The target is TusA, a small sulfur carrier protein from Gammaproteobacteria, and the binder is a nanobody (VHH).

Target sequence: MCKRADVVVDAKGLRCPEPLMLIRNKMLDMSAGQVIKVVATDPSTSWDFPNFCRFLNHELICQEQDEQEYRYWIRKGG

Starting nanobody sequence: QVQLQESGGGLVQAGGSLRLSCAASGITLSDFAAAWYRQTPGKQRERIAIIFRGGFALYVDSVKGRFTISRDDAKNTMYLQMNSLIPEDTAVYYCNLVRRSPSREEDFWGRGTQVTVSS

Here is the predicted structure of the unmutated complex.
């Protein structure tokens, strides 16, 4: 079940690789255990964000999508 | 069938440079995030760098500024340019391609190429 977030980022309208760049920069200021919610429209995020999380040891704790947007909840790892 | 072939490894003196290549066959590289890992005996494989579609790259601190990952989707090949090599960079280097879905994970590995940095 998707939970509250400590940080919310709007990446709607951005295209590969801009959503990744945005959340990477924002997460530099986050502490381990904090959760970022990302809202995106580029379908490539459904591929990129899981790989991003795997590489950086973040947890993709929840994701949702509908016809208009993709939503991701990512917990920053330590 | 999918194959990843690393090349460009070898023996090099400290301070030197190598360029590793990873040629993919049986898949289209542009559909994947592509990464390099390395492993020394007795240790777990270590993440080094990843390059996403669109060219966004991330590096671990130990190689940042010295290594550059790149991709040439037209040649179906990924590269790792390694500069200012030090003996601690000695390892087997592996290329890795990853594509995930909720129900499946596609995770492909090369056989590895040895890099040896002499002092």
């Amino acid at each position: 079940m998707c939970k509250r977030a400590d940080v919310v980022v709007d990446a709607k309208g951005l295209r590969c690789p801009e959503p990744l760049m945005l959340i990477r920069n924002k997460m530099l200021d986050m502490s381990a255990g904090q959760v970022i919610k990302v809202v995106a429209t580029d379908p490539s995020t459904s591929w990129d964000f899981p790989n991003f999380c795997r590489f950086l040891n973040h947890e993709l704790i929840c994701q949702e999508q509908d016809e208009q947007e993709y939503r991701y909840w990512i917990r920053k790892g330590g | 069938q999918v194959q990843l072939q690393e090349s460009g490894g070898g023996l090099v003196q400290a301070g030197g440079s190598l360029r590793l290549s990873c040629a993919a066959s049986g898949i289209t590289l542009s559909d994947f995030a592509a990464a390099w890992y390395r492993q020394t005996p007795g240790k777990q494989r270590e993440r080094i760098a990843i390059i996403f579609r669109g060219g966004f790259a991330l590096y671990v601190d130990s190689v940042k500024g010295r290594f550059t990952i790149s991709r040439d989707d037209a040649k179906n090949t990924m590269y790792l340019q390694m500069n200012s090599l030090i003996p601690e960079d000695t390892a087997v280097y592996y290329c890795n391609l990853v594509r995930r879905s909720p129900s499946r994970e596609e995770d492909f590995w090369g056989r590895g190429t040895q890099v040896t940095v002499s002092s």

The site on TusA is mostly helical. It includes L20, M21 and R24 in one stretch and P43, S44, W47, D48, N51, F52, R54, F55 and L56 in another, with C16, P17 and N57 in loops. Residues are numbered sequentially along each chain, not by an antibody convention. All structures here are computed models, and all binding outcomes are predictions drawn from them rather than measurements.

In the starting design, I50, F52, F56 and L58 of the nanobody's CDR2 lie against a largely hydrophobic patch of the target. Framework residue R47 meets target F55 and N57, while in CDR3, R99 rests against target W47 and E105 forms a salt bridge with target R54. This is the first working design, and each round is compared with the working design of the moment.

## Round 1: CDR2 and CDR3

F52Y/R53H/R100V gives a large predicted loss. Binder F52 normally sits among target L20, D48, N51 and F52, and tyrosine adds a hydroxyl for which there may be no room. Binder R53 only grazes the target, and R100 lies near the like charge of target R54. Removing that repulsion might be expected to help, but the variant cannot be placed reliably on the target, so its contacts are unknown.

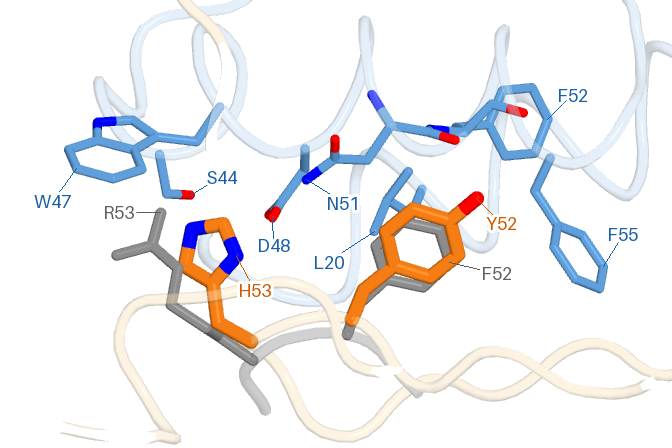
F52Y and R53H overlaid on the earlier pose near target L20, D48, N51 and F52, with old side chains gray, new ones orange and target residues blue. Each close-up shows one of several predicted models, with close polar atoms joined by dashes; some don't hold up in repeat predictions, and the text doesn't count them.

## Round 2: CDR2

F52I/R53Y is predicted to bind far worse, and again no dependable complex emerges. Isoleucine keeps binder position 52 hydrophobic but trades a flat ring for a shorter, branched chain that may fill the space beside target L20 and F52 poorly. R53Y also removes a positive charge near target D48, so either replacement could be responsible.

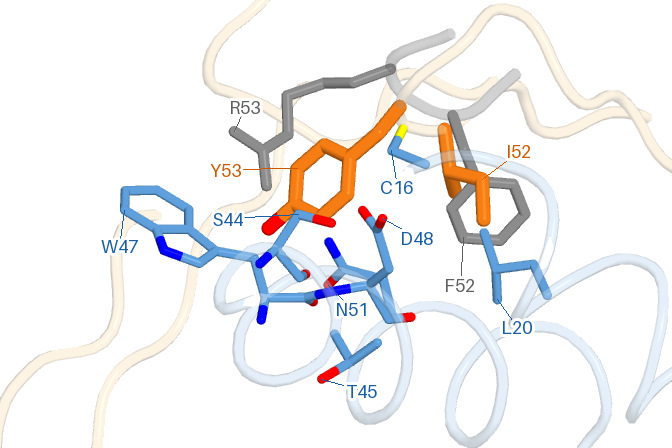
F52I and R53Y overlaid on the earlier pose, with target C16, L20, S44, W47, D48 and N51.

## Round 3: CDR1 and CDR2

With D31V/I50W, predicted affinity decreases sharply. Binder D31 has only a marginal contact with target W47, whereas I50 lies directly against target F55. The variant's position is uncertain, but a plausible reading is that tryptophan is too bulky for a space that isoleucine already fits.

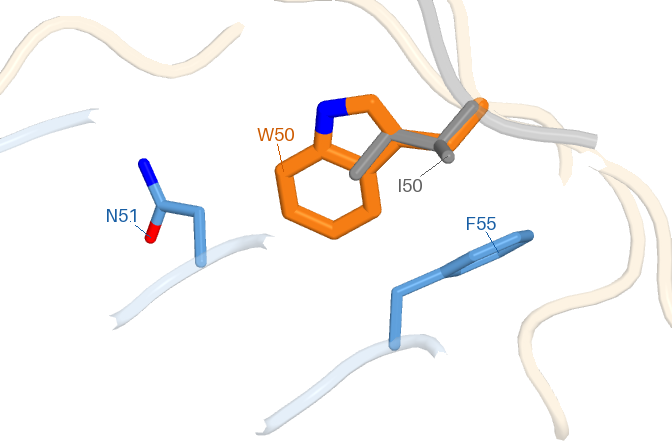
I50W beside target N51 and F55.

## Round 4: CDR1 and CDR2

A33I/G54Y is predicted to boost binding. Binder A33 scarcely reaches target N51, while isoleucine extends to both N51 and W47. Likewise, binder G54 only skims target C16 and P17, and tyrosine settles against C16. Two hydrogen bonds appear elsewhere, from binder R100 to the backbone of target S46 and from binder E105 to target N51.

Both replacements put a larger side chain where a very small one fell short of the target. The added buried surface probably explains the gain, though their shares cannot be separated. This variant becomes the working design.

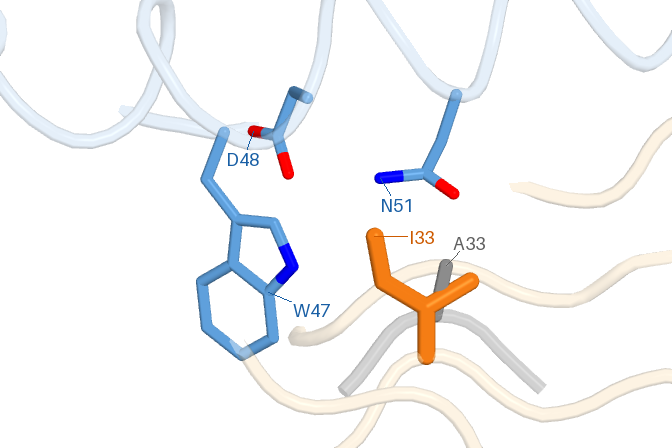
A33I beside target W47, D48 and N51.

## Round 5: CDR2 and CDR3

I50L/Y54F/R100Q is predicted to bind much more weakly. The replacements look mild, yet the model finds no convincing placement. Leucine shifts the branch point of the side chain facing target F55, and phenylalanine drops the hydroxyl from the ring beside target C16. Glutamine replaces an arginine that lies along target W47 and bonds to the backbone of target S46. Conservative replacements can evidently be costly in combination.

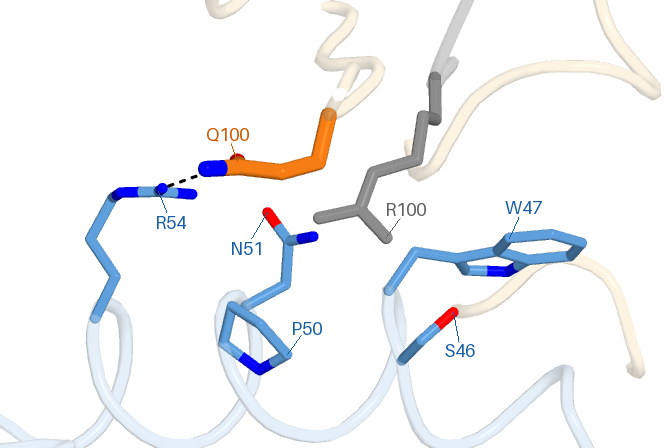
R100Q with target S46, W47, P50, N51 and R54.

## Round 6: CDR1 and CDR2

A large predicted loss follows D31I/I33Q/Y54M. Glutamine puts a polar amide where binder I33 offers a nonpolar surface to target W47 and N51, and methionine substitutes a flexible chain for the ring at target C16. Binder D31 has little contact to lose. Disturbing the contacts gained in round 4 is a reasonable explanation, but there is no reliable complex to confirm it.

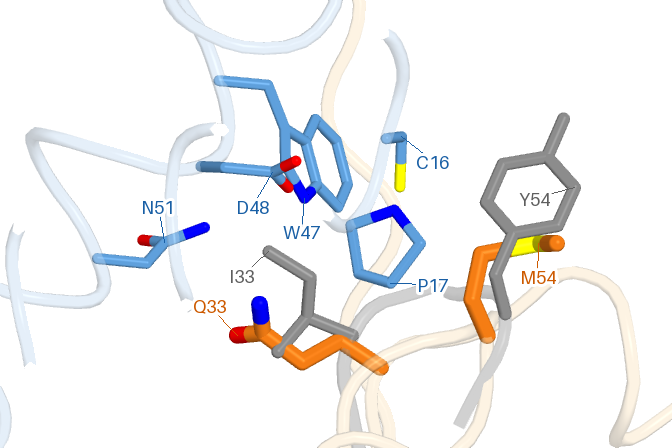
I33Q and Y54M with target C16, P17, W47, D48 and N51.

## Round 7: CDR2 and CDR3

I50D/F52K/V98Y is predicted to diminish binding greatly, and the binder's placement becomes uncertain. Two hydrophobic binder residues, I50 against target F55 and F52 against target L20 and F52, become charged. Burying a charge means stripping away its water, a cost that nearby target D48 may not repay even for lysine. V98Y also adds bulk at the edge of target W47 and N51.

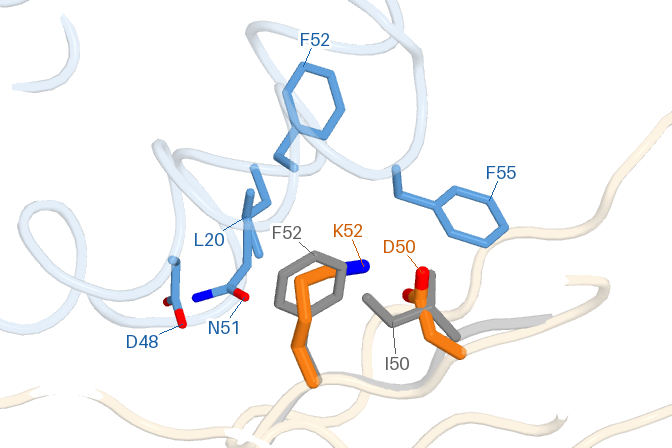
F52K and I50D overlaid on the earlier pose, with target L20, D48, N51, F52 and F55.

## Round 8: CDR2 and CDR3

For F56V/E105N, the prediction is far worse binding. Binder F56 spreads across target P17, L20, M21 and R24, an area valine is too small to cover. Binder E105 hydrogen-bonds to target N51 and pairs with target R54, and the shorter asparagine may reach neither. These are inferences from the old contacts, since the variant yields no trustworthy complex.

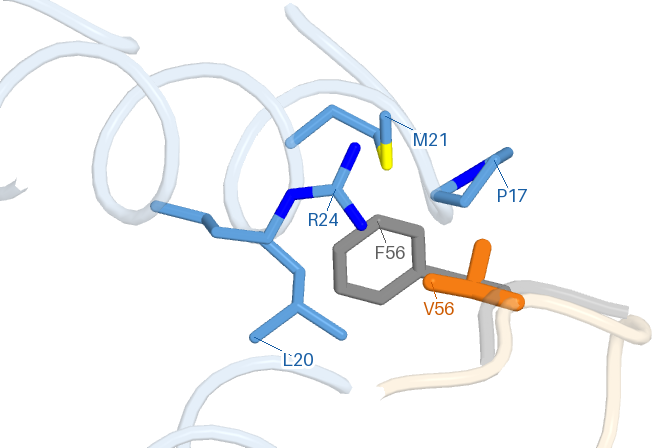
F56V with target P17, L20, M21 and R24.

## Round 9: CDR2

Predicted affinity falls steeply with I50T/R53H/L58F. Threonine offers target F55 a smaller, more polar neighbor. Histidine is unlikely to match the reach of binder R53, which in the working design hydrogen-bonds to target S44 and lies along W47. Phenylalanine may crowd the space that binder L58 fills among target R24, F52, F55 and L56. The model cannot position this variant, so the cause stays open.

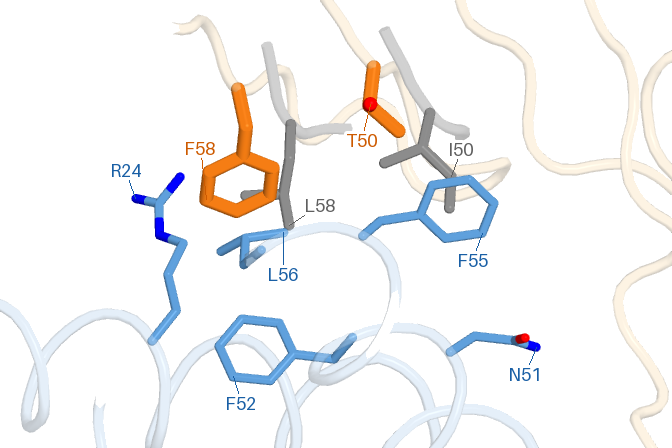
L58F and I50T with target R24, N51, F52, F55 and L56.

## Round 10: CDR2

Y54V/L58Y also brings a large predicted loss, with no clear binding arrangement. Valine shrinks the side chain at target C16, and tyrosine enlarges the one beside target F55 and L56. Both aromatic replacements of binder L58 belong to much weaker predicted binders, which suggests that leucine suits this space, although neither is tested alone.

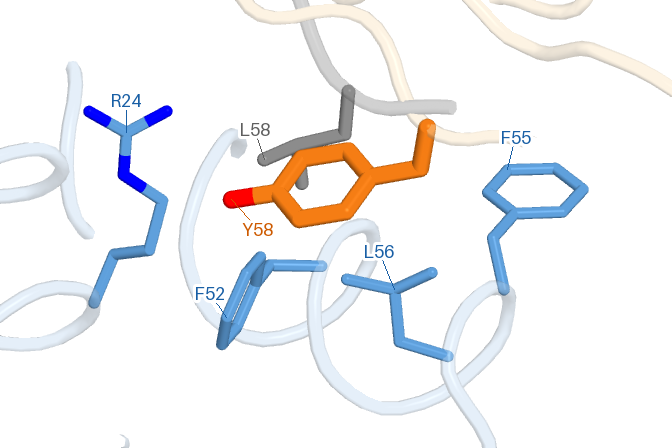
L58Y among target R24, F52, F55 and L56.

## Round 11: CDR1 and CDR3

L29S/F32Y/E106L yields a predicted gain. Binder positions 29 and 106 make no lasting target contact before or after, and Y32 brushes target W47 as lightly as F32 does, so the replaced residues' own contacts do not explain the result.

The differences lie nearby. Binder D31 now rests against target W47, Y54 extends to target P17, and E105 gains a hydrogen bond to target W47. Binder K64 also no longer sits close to the like charge of target R24. The replacements may act indirectly, by adjusting how the loops sit. All three are carried into the working design.

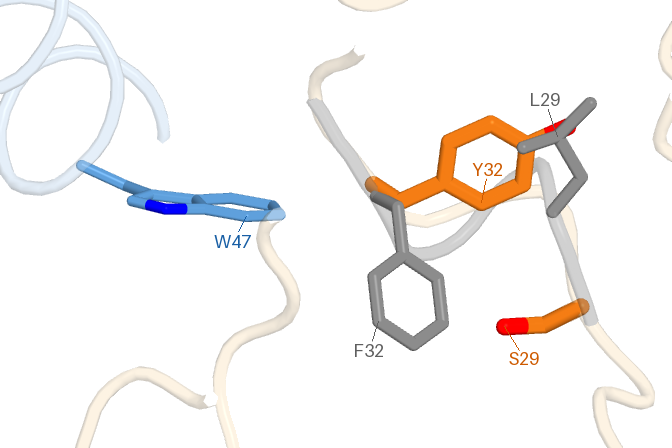
F32Y and L29S shown with target W47.

## Round 12: CDR1 and CDR2

D31S/I50W/F56L is predicted to bind far more weakly. Serine may give up the new contact between binder D31 and target W47, tryptophan again adds bulk at target F55, and leucine removes the ring spanning target P17, L20, M21 and R24. No credible complex results. I50W is common to this round and round 3, which strengthens the suspicion against it without isolating it.

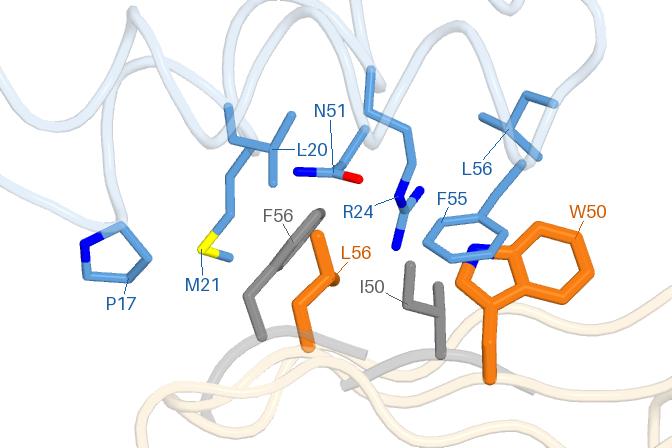
F56L and I50W with target P17, L20, M21, R24, N51 and F55.

## Round 13: CDR1 and CDR2

Y32F/I33A/Y54G, which restores three starting residues, is predicted to bind worse. Binder position 32 keeps its faint contact with target W47. Alanine at 33 loses W47 and hardly reaches target N51, and glycine at 54 leaves target C16 and P17 mostly uncovered. Binder E105 also loses its hydrogen bonds to target W47 and N51. The reversal supports the reading of round 4, that filling these gaps helps and may steady neighboring polar contacts.

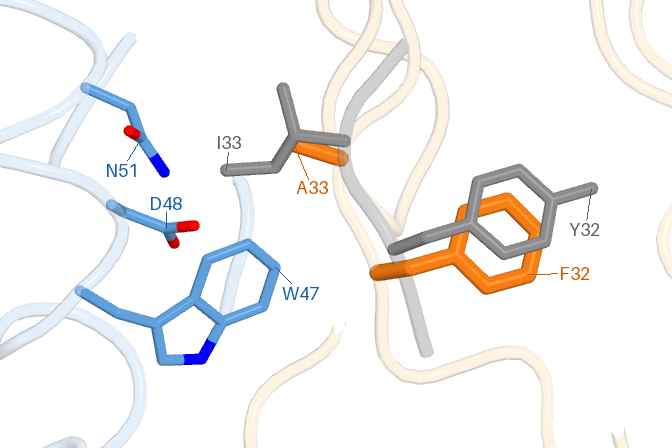
I33A and Y32F with target W47, D48 and N51.

## Round 14: CDR2

I50E/F52I produces a steep drop in predicted affinity and leaves the complex unresolved. Glutamate brings a charge to the ring of target F55, while isoleucine removes the binder's ring from beside target L20 and F52. As in round 7, the likeliest explanation is that this hydrophobic patch needs nonpolar partners of matching shape.

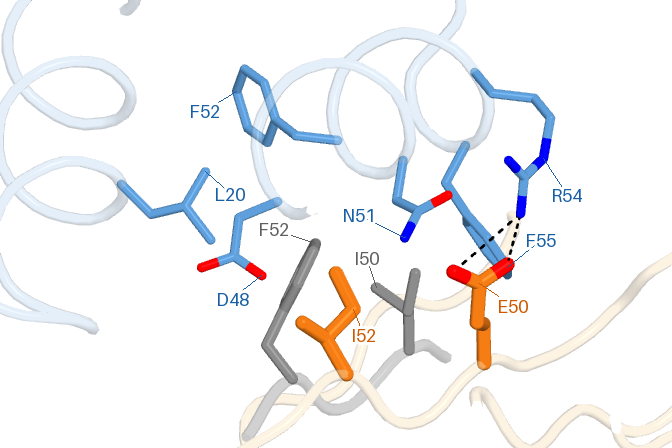
F52I and I50E with target L20, D48, N51, F52, R54 and F55.

## Round 15: CDR1 and CDR2

Y32W/Y54K/F56I is predicted to diminish binding. Tryptophan at binder position 32 gains no further hold on target W47. Lysine at 54 still lies against target C16 and P17, presumably through its hydrocarbon stem. Isoleucine at 56 keeps target P17, L20 and M21 but loses R24. That is the clearest structural change, and it suggests that phenylalanine is useful for its reach, and perhaps for the attraction between an aromatic ring and arginine.

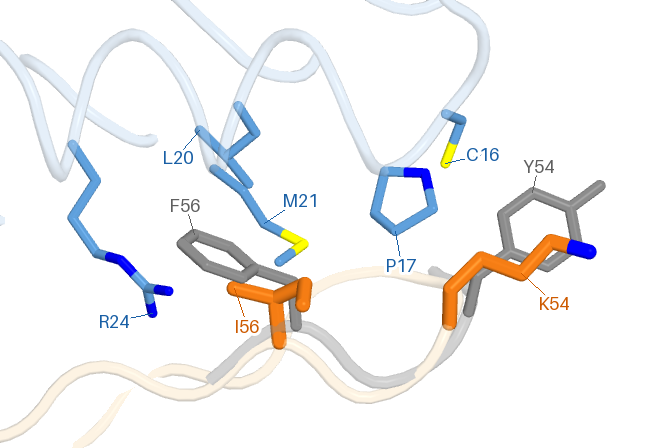
F56I and Y54K with target C16, P17, L20, M21 and R24.

## Round 16: CDR2 and CDR3

Y59V/V98L/E105Q gives a large predicted gain. Binder Y59 only grazes target F55, and valine makes no lasting contact, but neighboring framework residue V60 now lies against F55. L98, like V98, stays at the fringe of target W47 and N51. Q105 retains the hydrogen bonds to target W47 and N51 while giving up glutamate's close packing with W47 and its salt bridge to target R54.

That salt bridge is thus dispensable in this setting, possibly because a neutral amide makes the hydrogen bonds at a lower cost in shed water. The contacts explain the size of the gain only in part, since binder D31 loosens from target W47 and K64 returns to the vicinity of target R24. No single replacement can take the credit, and all three enter the working design.

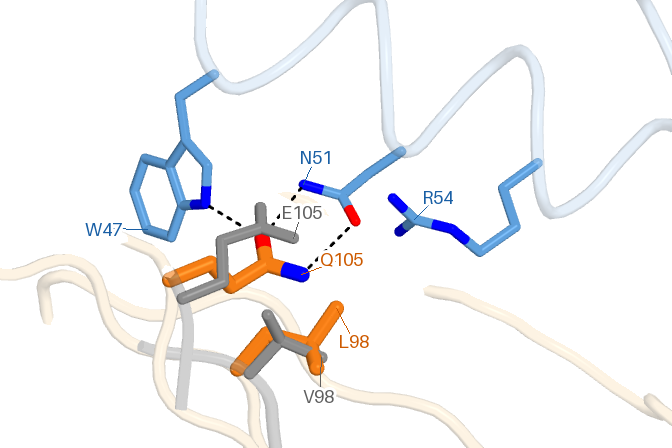
E105Q and V98L with target W47, N51 and R54.

## Round 17: CDR1 and CDR3

Y32E/L98T is predicted to bind much worse. Glutamate at binder position 32 loses even the light contact with target W47. Threonine at 98 moves against W47, as does binder Q105, but Q105 loses its hydrogen bond to that residue and binder R53 no longer lies along it. The arrangement around this tryptophan appears to matter more than simply touching it.

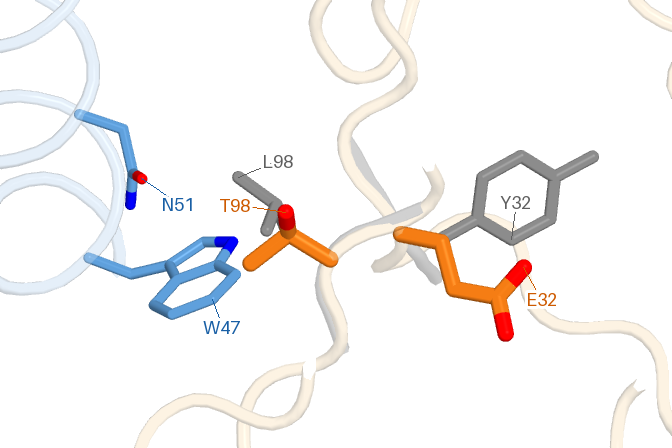
L98T and Y32E with target W47 and N51.

## Round 18: CDR3

With L98D/R99L, predicted affinity decreases. Binder D98 forms a hydrogen bond to target N51 and a salt bridge with target R54, and binder R100 gains a hydrogen bond to target S44. Against these, L99 loses arginine's slight contact with target W47, binder Q105 loses its bonds to target W47 and N51, and binder R53 loses its salt bridge with target D48. The new polar contacts seem to displace a better set.

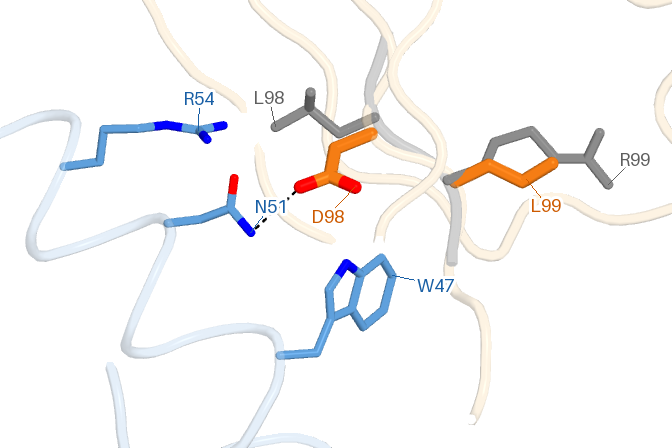
L98D and R99L with target W47, N51 and R54.

## Round 19: CDR1 and CDR3

D31H/Q105N results in a large predicted loss. Histidine at binder position 31 drops the marginal contact with target W47. Asparagine has the same amide as glutamine on a chain one carbon shorter, and it reaches neither target W47 nor N51. Binder L98 moves against W47, but binder R53 loses its interactions with target S44, W47 and D48. Together with round 8, this suggests that length matters at position 105, although asparagine is accompanied by another replacement both times.

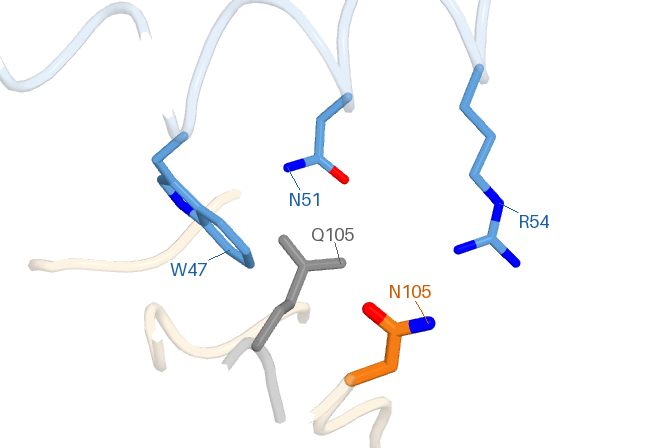
Q105N with target W47, N51 and R54.

## What the target wants

The best design is the working design from round 16, which carries L29S/F32Y/A33I/G54Y/Y59V/V98L/E105Q/E106L. Its interface is modeled with confidence, and it is predicted to bind far more tightly than the starting nanobody.

Final nanobody sequence: QVQLQESGGGLVQAGGSLRLSCAASGITSSDYIAAWYRQTPGKQRERIAIIFRYGFALVVDSVKGRFTISRDDAKNTMYLQMNSLIPEDTAVYYCNLLRRSPSRQLDFWGRGTQVTVSS

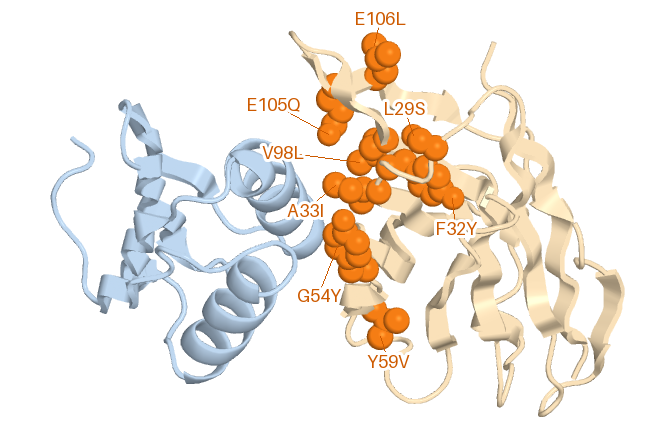
The final complex, with the target pale blue, the binder pale orange and side chains that differ from the start as orange spheres.

The predictions favor a closely fitted hydrophobic core in CDR2. Binder I50 meets target F55, supported by framework R47 and V60, and binder L58 fits among target R24, F52, F55 and L56. Phenylalanine is favored at binder position 52, against target L20, D48, N51 and F52, and at 56, across target L20, M21 and R24. Every variant altering one of these four CDR2 residues is predicted to bind worse, though always with other replacements present.

Around the core, the models favor side chains large enough to close gaps: isoleucine at binder position 33 for target W47 and N51, and tyrosine at 54 for target C16 and P17. The polar contacts call for reach. Binder R53 links target S44, W47 and D48, R100 lies along target W47, and Q105 hydrogen-bonds to target W47 and N51.

The predictions argue against charge or altered shape in the core, aromatic bulk at binder positions 50 and 58, a shorter side chain at 105, and a salt bridge to target R54 obtained at the expense of the hydrogen bonds to target W47 and N51.